# Editing a minibinder against a Brassicaceae helical repeat domain

The target, a tetratricopeptide-like helical domain from Brassicaceae: MDMSGEGAAVLQRLEDALAVAEAEYLVKEARDVRLIIAQIHILQKNIDEALKSYEQLTKEDPKDFRPYLCSETTSIFGMIVNHK

The starting binder, 93 residues long: SESIDELEDAFIAFHLLNIIILLVKIGKENGDEEEAKKLIREIIKNASPRVRKILIKLIKELKKSGLDPLEFYRKIQKKLVKEFKKILKEEEQ

Structure prediction before any mutation:
Amino acid sequence: MDMSGEGAAVLQRLEDALAVAEAEYLVKEARDVRLIIAQIHILQKNIDEALKSYEQLTKEDPKDFRPYLCSETTSIFGMIVNHK
Amino acid sequence: SESIDELEDAFIAFHLLNIIILLVKIGKENGDEEEAKKLIREIIKNASPRVRKILIKLIKELKKSGLDPLEFYRKIQKKLVKEFKKILKEEEQ
């Protein structure tokens, strides 16, 4: 998937939403937005940035297993991309 | 290889499904459903026809399964991993 032009606009809107959520201490919303942003980085082939985000999300709340599962999937996707 | 390209498309569709689920959730929780819809439309607009076809199939499967999104996530993840391992094994031969 190529999100170059429209992807930049979507990413910026999500970064703005994240900044608002963080400024208002909306912890649950901020985590959801951070997960979306990480997945957009995956779609842009920024695999390492996504993995870093998932690691931090896991450290901050180990009981939230979503970033752990996403990290596993992302590692495999990275292998598929590099296999080509 | 056509097999690896199809698997990549399936992974992309899977990531899009997860993004959509999260955007719908956030939109509902914040009363921003129209903004969430706008973002979802923009994300899907850039997907290839083949990725969109797989995404639609995944959405139908999720609804039919009765599984919560996390259980569905694990099911699809395992399926994709199995397919990747199969391709690697066949290429070794």
């Amino acid at each position: 998937m190529d999100m170059s032009g429209e992807g930049a606009a979507v990413l910026q809107r999500l970064e703005d939403a994240l900044a608002v959520a963080e400024a208002e201490y909306l912890v649950k919303e901020a985590r959801d937005v951070r997960l979306i942003i990480a997945q957009i980085h995956i779609l842009q082939k920024n695999i390492d940035e996504a993995l870093k985000s998932y690691e931090q999300l896991t450290k901050e709340d180990p009981k939230d297993f979503r970033p752990y599962l996403c990290s596993e999937t992302t590692s495999i996707f990275g292998m598929i991309v590099n296999h080509k | 290889s056509e097999s690896i390209d199809e698997l990549e498309d399936a992974f992309i569709a899977f990531h899009l499904l997860n993004i959509i689920i999260l955007l719908v959730k956030i939109g509902k929780e914040n009363g921003d459903e129209e903004e969430a819809k706008k973002l979802i439309r923009e994300i899907i607009k850039n997907a290839s026809p083949r990725v969109r076809k797989i995404l639609i199939k995944l959405i139908k499967e999720l609804k039919k399964s009765g599984l919560d999104p996390l259980e569905f996530y694990r099911k699809i993840q395992k399926k994709l991993v199995k397919e990747f391992k199969k391709i690697l094994k066949e290429e070794e031969q």

The site is mostly helical. Binder helix 1 runs along target I36, Q39, L43, T73, F77 and I80. Helix 2 meets target E6, V10 and R13, while helix 4 lies against the stretch from target F65 to H83. All structures and effects on binding here are computational predictions, not measurements. Each design is built on, and compared with, the best one so far, called the incumbent.

## 1. E8K and L39E

Binder E8 forms salt bridges with target K45 and K84 and rests on F77. Binder L39 sits against target V10 and R13.

The pair underperforms the starting design in silico. K8 touches only target I80, and E39 gains a salt bridge to R13 but leaves V10. Placing a positive charge near lysines and giving up a hydrophobic contact could each be costly.

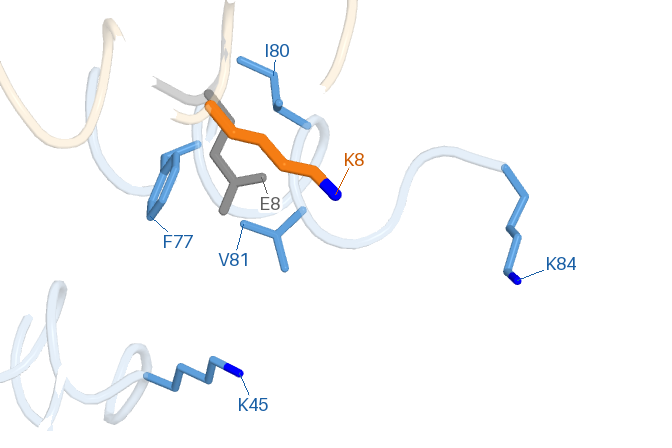
E8K near target K45, F77, I80, V81 and K84, with the old side chain gray, the new one orange and target residues blue. Here and below, any dashes link polar atoms that lie close in one sampled model; some don't hold up in repeat predictions, and the text doesn't count them.

## 2. D32E

Binder D32 lies in a loop and makes no lasting contact with the target.

Lengthening it gives a design that underperforms in silico. E32 does not reach the target either, so local contacts don't explain the drop.

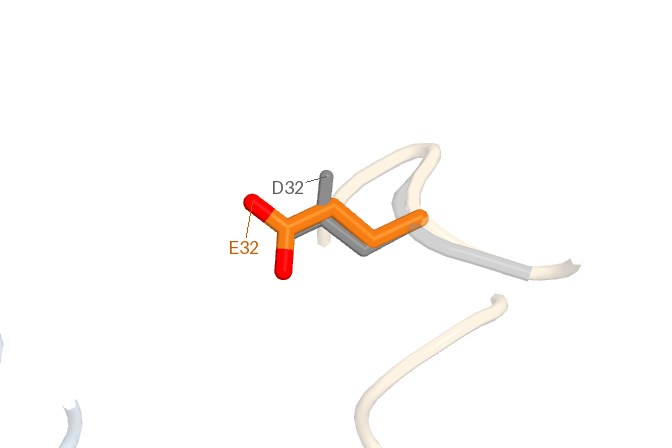
D32E, with no target residue near enough to draw.

## 3. L23M and K45R

Binder L23 leans on target I36, and binder K45 pairs with target E6.

In silico, this design underperforms the incumbent. M23 keeps I36 and adds target L14, but R45 has no stable partner. The lost salt bridge is a plausible cause, though neither edit is tested alone.

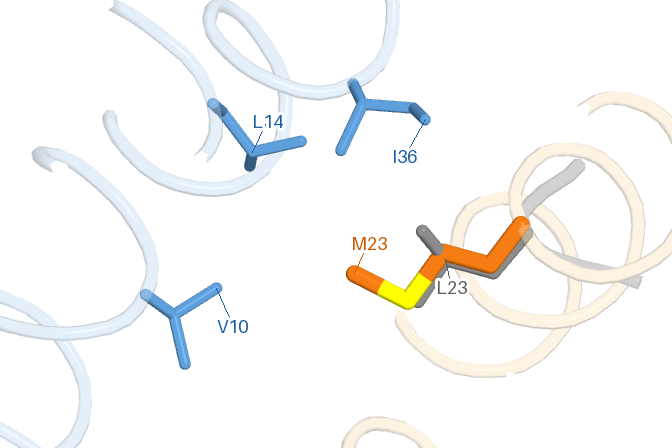
L23M with target V10, L14 and I36.

## 4. N18Q

Binder N18, in helix 1, only grazes target Q39.

The longer amide underperforms in silico. Q18 makes no better contact with Q39, and binder H15 slips off target F77. The extra methylene may disturb nearby packing while adding nothing.

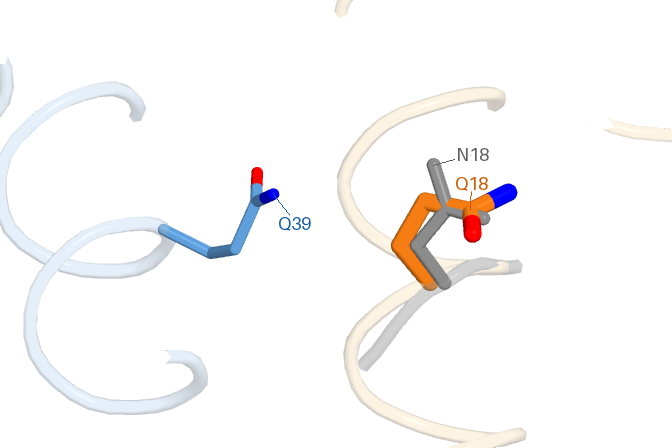
N18Q beside target Q39.

## 5. L80V

Binder L80, in helix 4, has no consistent target contact in the incumbent.

With valine here, the design underperforms in silico, although the contacts are unchanged. Valine is smaller and less favorable in helices, so the cost may lie within the binder.

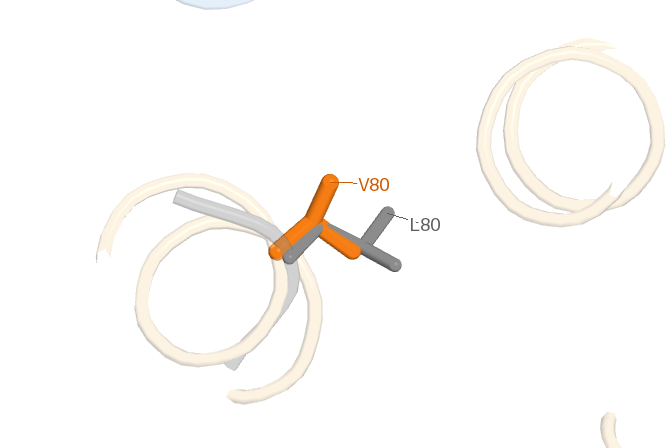
L80V, with no target residue within drawing range.

## 6. E35R and K38R

Both binder residues face target R13: E35 forms a salt bridge with it, and K38 lies against it despite their like charges.

The double edit underperforms in silico. Neither new arginine holds on to the target. Replacing an attractive charge with a repulsive one next to R13 is the likeliest problem.

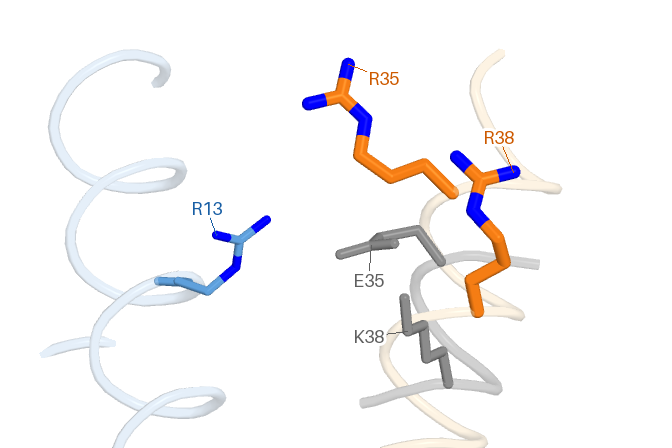
E35R and K38R with target R13.

## 7. L22T and I54L

Binder L22 contacts target D32, L35 and I36. Binder I54, in helix 3, has no regular contact with the target.

This design outperforms the incumbent in silico, and both edits are carried forward. T22 keeps D32 and I36 but releases L35, while L54 stays off the interface. Elsewhere, binder F11 gains target I42 and T74, and binder F14 gains C70. A smaller residue at 22 may let helix 1 settle differently, but the credit cannot be divided between the edits.

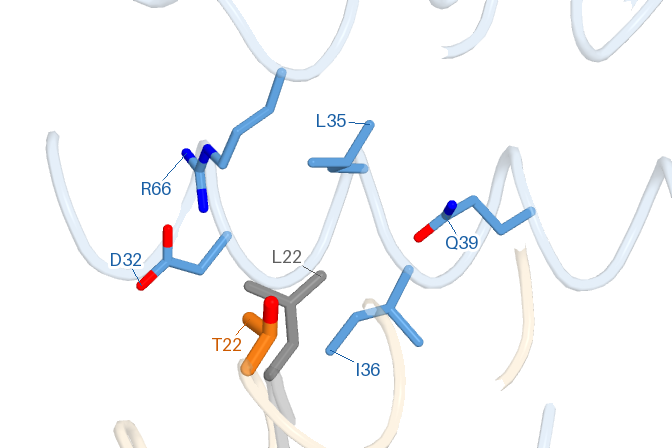
L22T among target D32, L35, I36, Q39 and R66.

## 8. E29F and Q77N

Binder E29 sits near the like-charged target D32. Binder Q77 rests on target L69 and hydrogen-bonds to its backbone, as well as to E72 and T73.

The result underperforms in silico by a wide margin. F29 finds target A21 and L26. N77 still touches L69 and bonds to T73, but loses the bonds to E72 and the L69 backbone. Either edit could be responsible on this evidence.

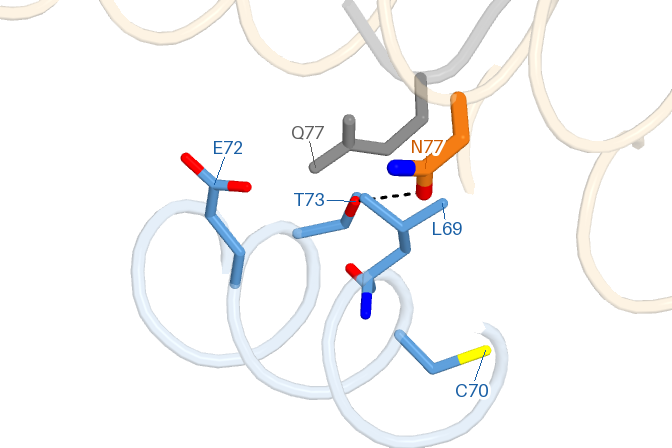
Q77N with target L69, C70, E72 and T73.

## 9. L39E

The helix 2 edit from design 1 now appears alone, replacing the leucine that covers target V10 and R13.

It underperforms in silico here too. E39 makes no lasting contact, and the salt bridge from binder E35 to target R13 disappears. This spot seems to suit a hydrophobic side chain, even with an arginine nearby.

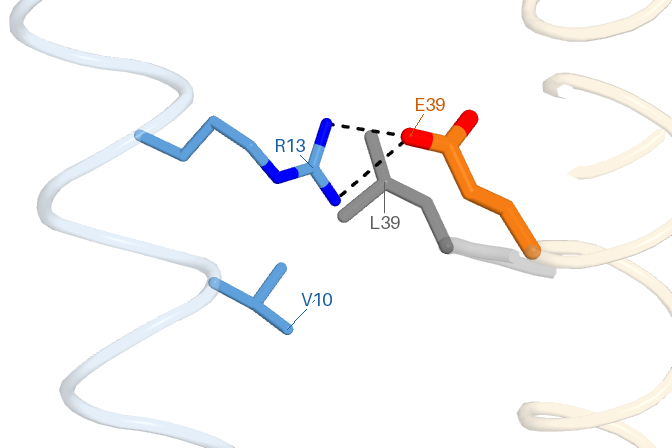
L39E facing target V10 and R13.

## 10. L70D

In the incumbent, binder L70 lies against target R66.

The edit makes little difference in silico and is not kept. D70 touches target F65 and forms no salt bridge with R66. The leucine's contact is probably not essential.

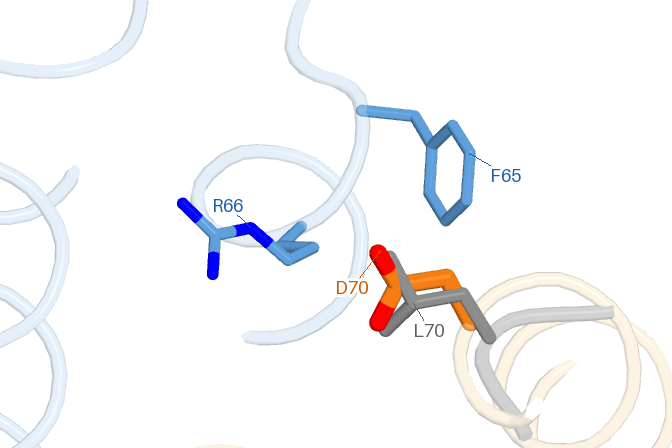
L70D near target F65 and R66.

## 11. I26L and R74K

Binder I26 touches target D32, and binder R74 lies across target F65 and L69.

This design performs about level with the incumbent in silico, so neither edit stays. L26 adds target E29, and K74 keeps the arginine's partners. Both swaps conserve side-chain character, which may be why they are tolerated together.

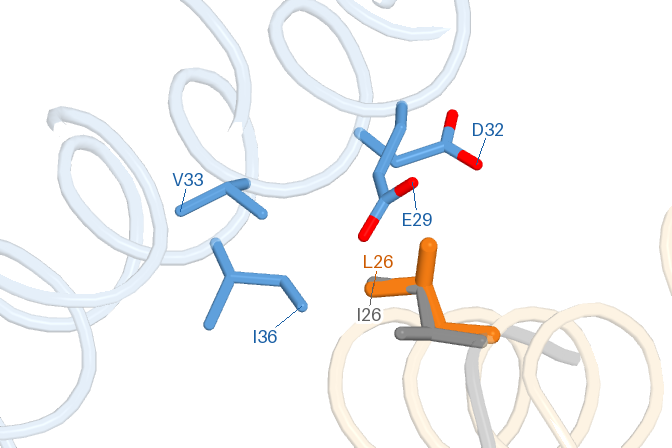
I26L with target E29, D32, V33 and I36.

## 12. Q77N

This time the only edit is to binder Q77, which bonds to target E72, T73 and the L69 backbone.

In silico, the design underperforms heavily. N77 still touches L69 but makes none of those hydrogen bonds, and binder F14 loses target C70 and T73. Asparagine has the same amide on a shorter arm, so reach appears to matter. This edit alone could account for design 8.

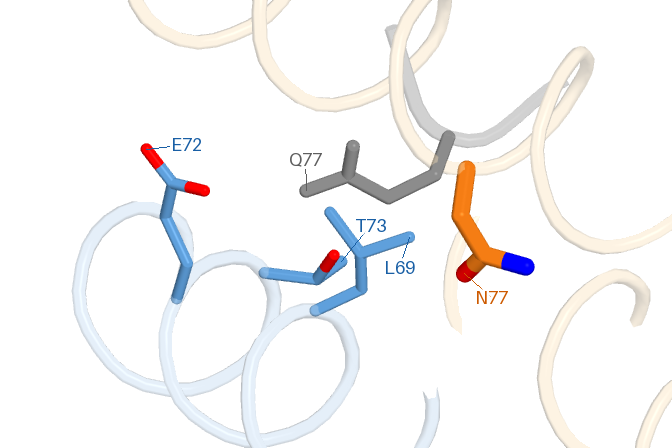
Q77N beside target L69, E72 and T73.

## 13. L7M and N18L

Binder L7 rests on target I80. Binder N18 now lies against target Q39 and hydrogen-bonds to it.

The pair roughly matches the incumbent in silico and is not adopted. M7 keeps I80, while L18 trades the hydrogen bond for packing against target L35, Q39 and R66. That packing may offset the lost bond, which could be why leucine is tolerated in this pair where glutamine earlier was not.

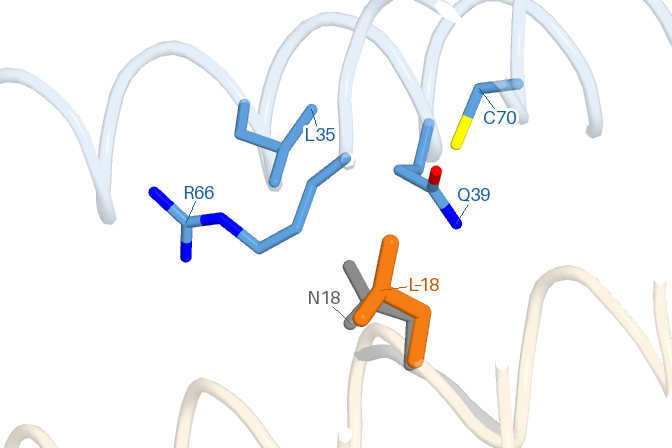
N18L among target L35, Q39, R66 and C70.

## 14. N46H

Binder N46, in helix 2, only brushes target M1, D2, M3 and E6.

Histidine outperforms it in silico and joins the incumbent. H46 packs against those same residues and hydrogen-bonds to E6 and the D2 backbone. Nearby, binder L39 gains target L14, and binder I43 gains I40. The imidazole ring offers both surface and polar atoms, which probably helps secure the target's N-terminus.

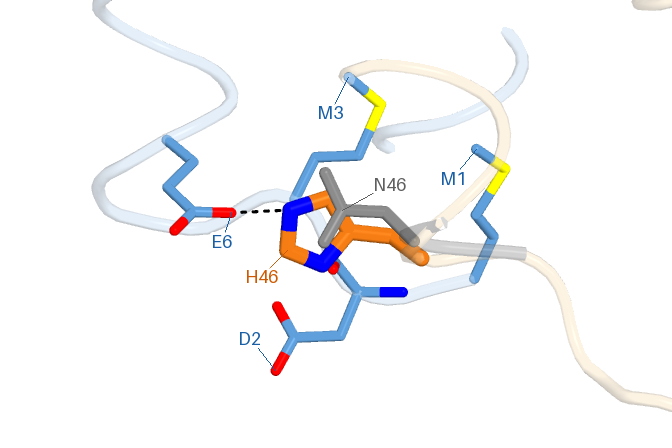
N46H with target M1, D2, M3 and E6.

## 15. F14Y

The ring of binder F14 sits against target C70 and T73.

Adding a hydroxyl makes the design underperform sharply in silico. Y14 hydrogen-bonds to T73 but leaves C70, and neighboring binder H15 loses target Y54 and C70. The space may be too snug for tyrosine, with the new bond failing to repay the disruption.

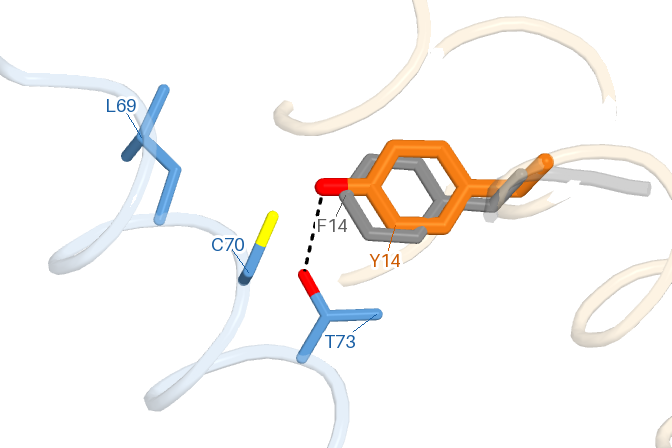
F14Y near target L69, C70 and T73.

## 16. F14Y and I87L

The same edit to binder F14, which contacts target C70 and T73, is paired with one at binder I87, which has no persistent target contact.

This combination also underperforms greatly in silico. Y14 touches only T73, L87 stays clear of the target, and binder F11 loses target I42 and T74. Given design 15, tyrosine is the likely cause.

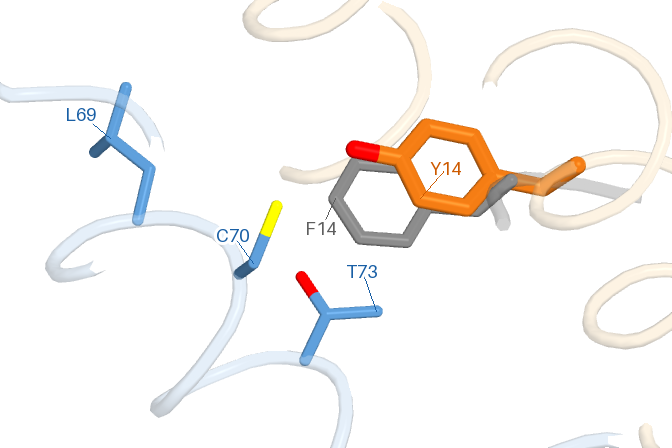
F14Y with target L69, C70 and T73.

## 17. Q77N and E91L

Binder Q77 still links target L69, E72 and T73, while binder E91 makes only glancing contact with target H83.

The design underperforms the incumbent severely in silico. L91 gains packing on target I80 and H83, but N77 keeps only the T73 hydrogen bond and its contact with L69. Any benefit from leucine seems outweighed by the shortened amide.

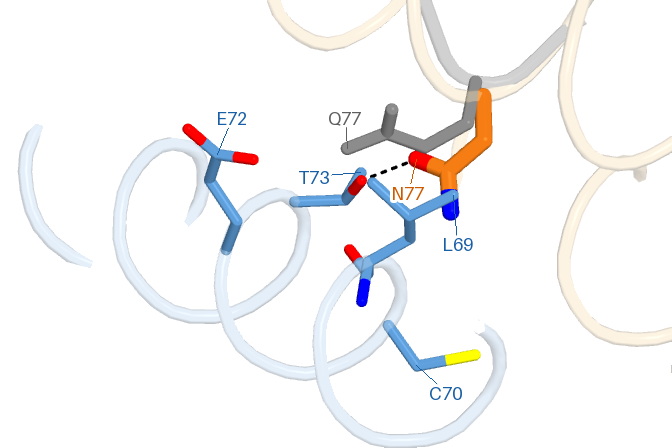
Q77N next to target L69, C70, E72 and T73.

## 18. L7A and Q77N

These edits shorten binder L7, which covers target I80, and binder Q77, the partner of target L69, E72 and T73.

Together they underperform by a long way in silico. A7 leaves I80 and scarcely reaches target F77. N77 bonds to both T73 and the L69 backbone, yet still misses E72. Since Q77N is so costly alone, this says little about alanine.

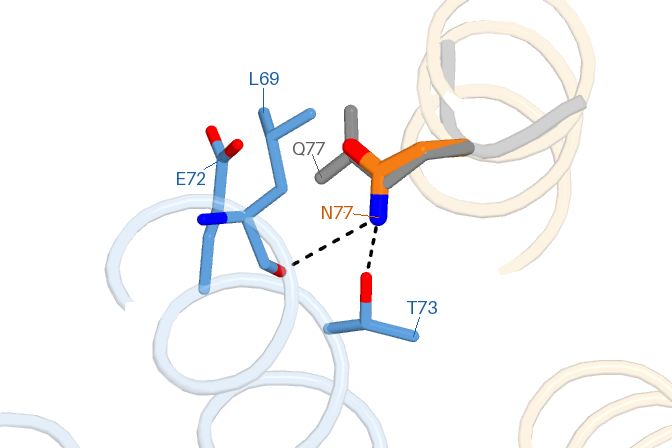
Q77N with target L69, E72 and T73.

## 19. Q77N

The single edit is repeated on the incumbent that carries H46, where binder Q77 has the same bonds to target L69, E72 and T73.

Again it underperforms steeply in silico. N77 touches L69 and bonds only to T73. Every design with N77 loses both the E72 bond and binder F14's contact with target C70, suggesting that glutamine helps position helices 1 and 4 together.

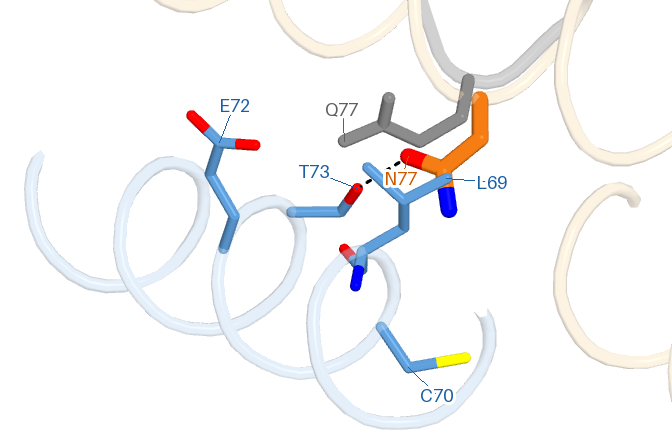
Q77N among target L69, C70, E72 and T73.

## What this target wants from a binder

Design 14 is the best overall, carrying L22T, N46H and I54L. It far outperforms the starting design in silico, and its interface is predicted with confidence.

Its sequence: SESIDELEDAFIAFHLLNIIITLVKIGKENGDEEEAKKLIREIIKHASPRVRKLLIKLIKELKKSGLDPLEFYRKIQKKLVKEFKKILKEEEQ

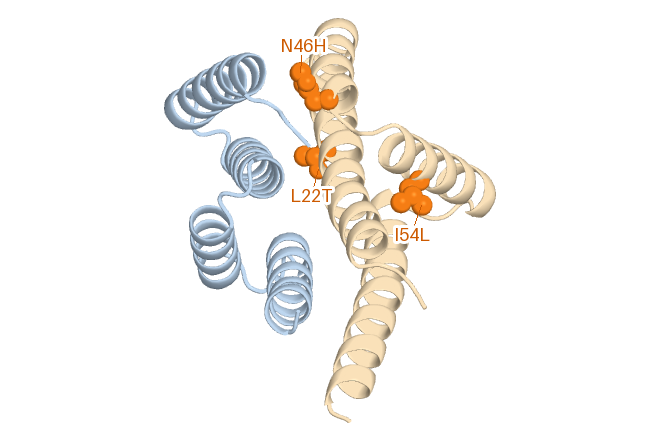
The final complex, with the target pale blue, the binder pale orange and side chains that differ from the start as orange spheres.

At the center, the predictions favor phenylalanine at binder 14, against target C70 and T73, and glutamine at binder 77, long enough to bond with target E72, T73 and the L69 backbone together. Beside them, binder F11 packs against target I42, T73, T74 and F77, and binder H15 bonds to target Q39, Y54 and T74, though neither was edited.

Along helix 2, they favor histidine at 46 for the target's N-terminus and hydrophobic leucine at 39 for target V10, R13 and L14. They also lean toward keeping binder E8, E35 and K45 opposite target K45, R13 and E6, respectively, although those positions were only changed in paired edits. Likewise, binder T22 and L54 are supported only as a pair. Binder positions 7, 26, 70 and 74 look more forgiving of the swaps tried.

Above all, the predictions argue against tyrosine at binder 14 and asparagine at 77. They also disfavor glutamate at 39, positive charge facing target R13, and the mild-looking N18Q, D32E and L80V.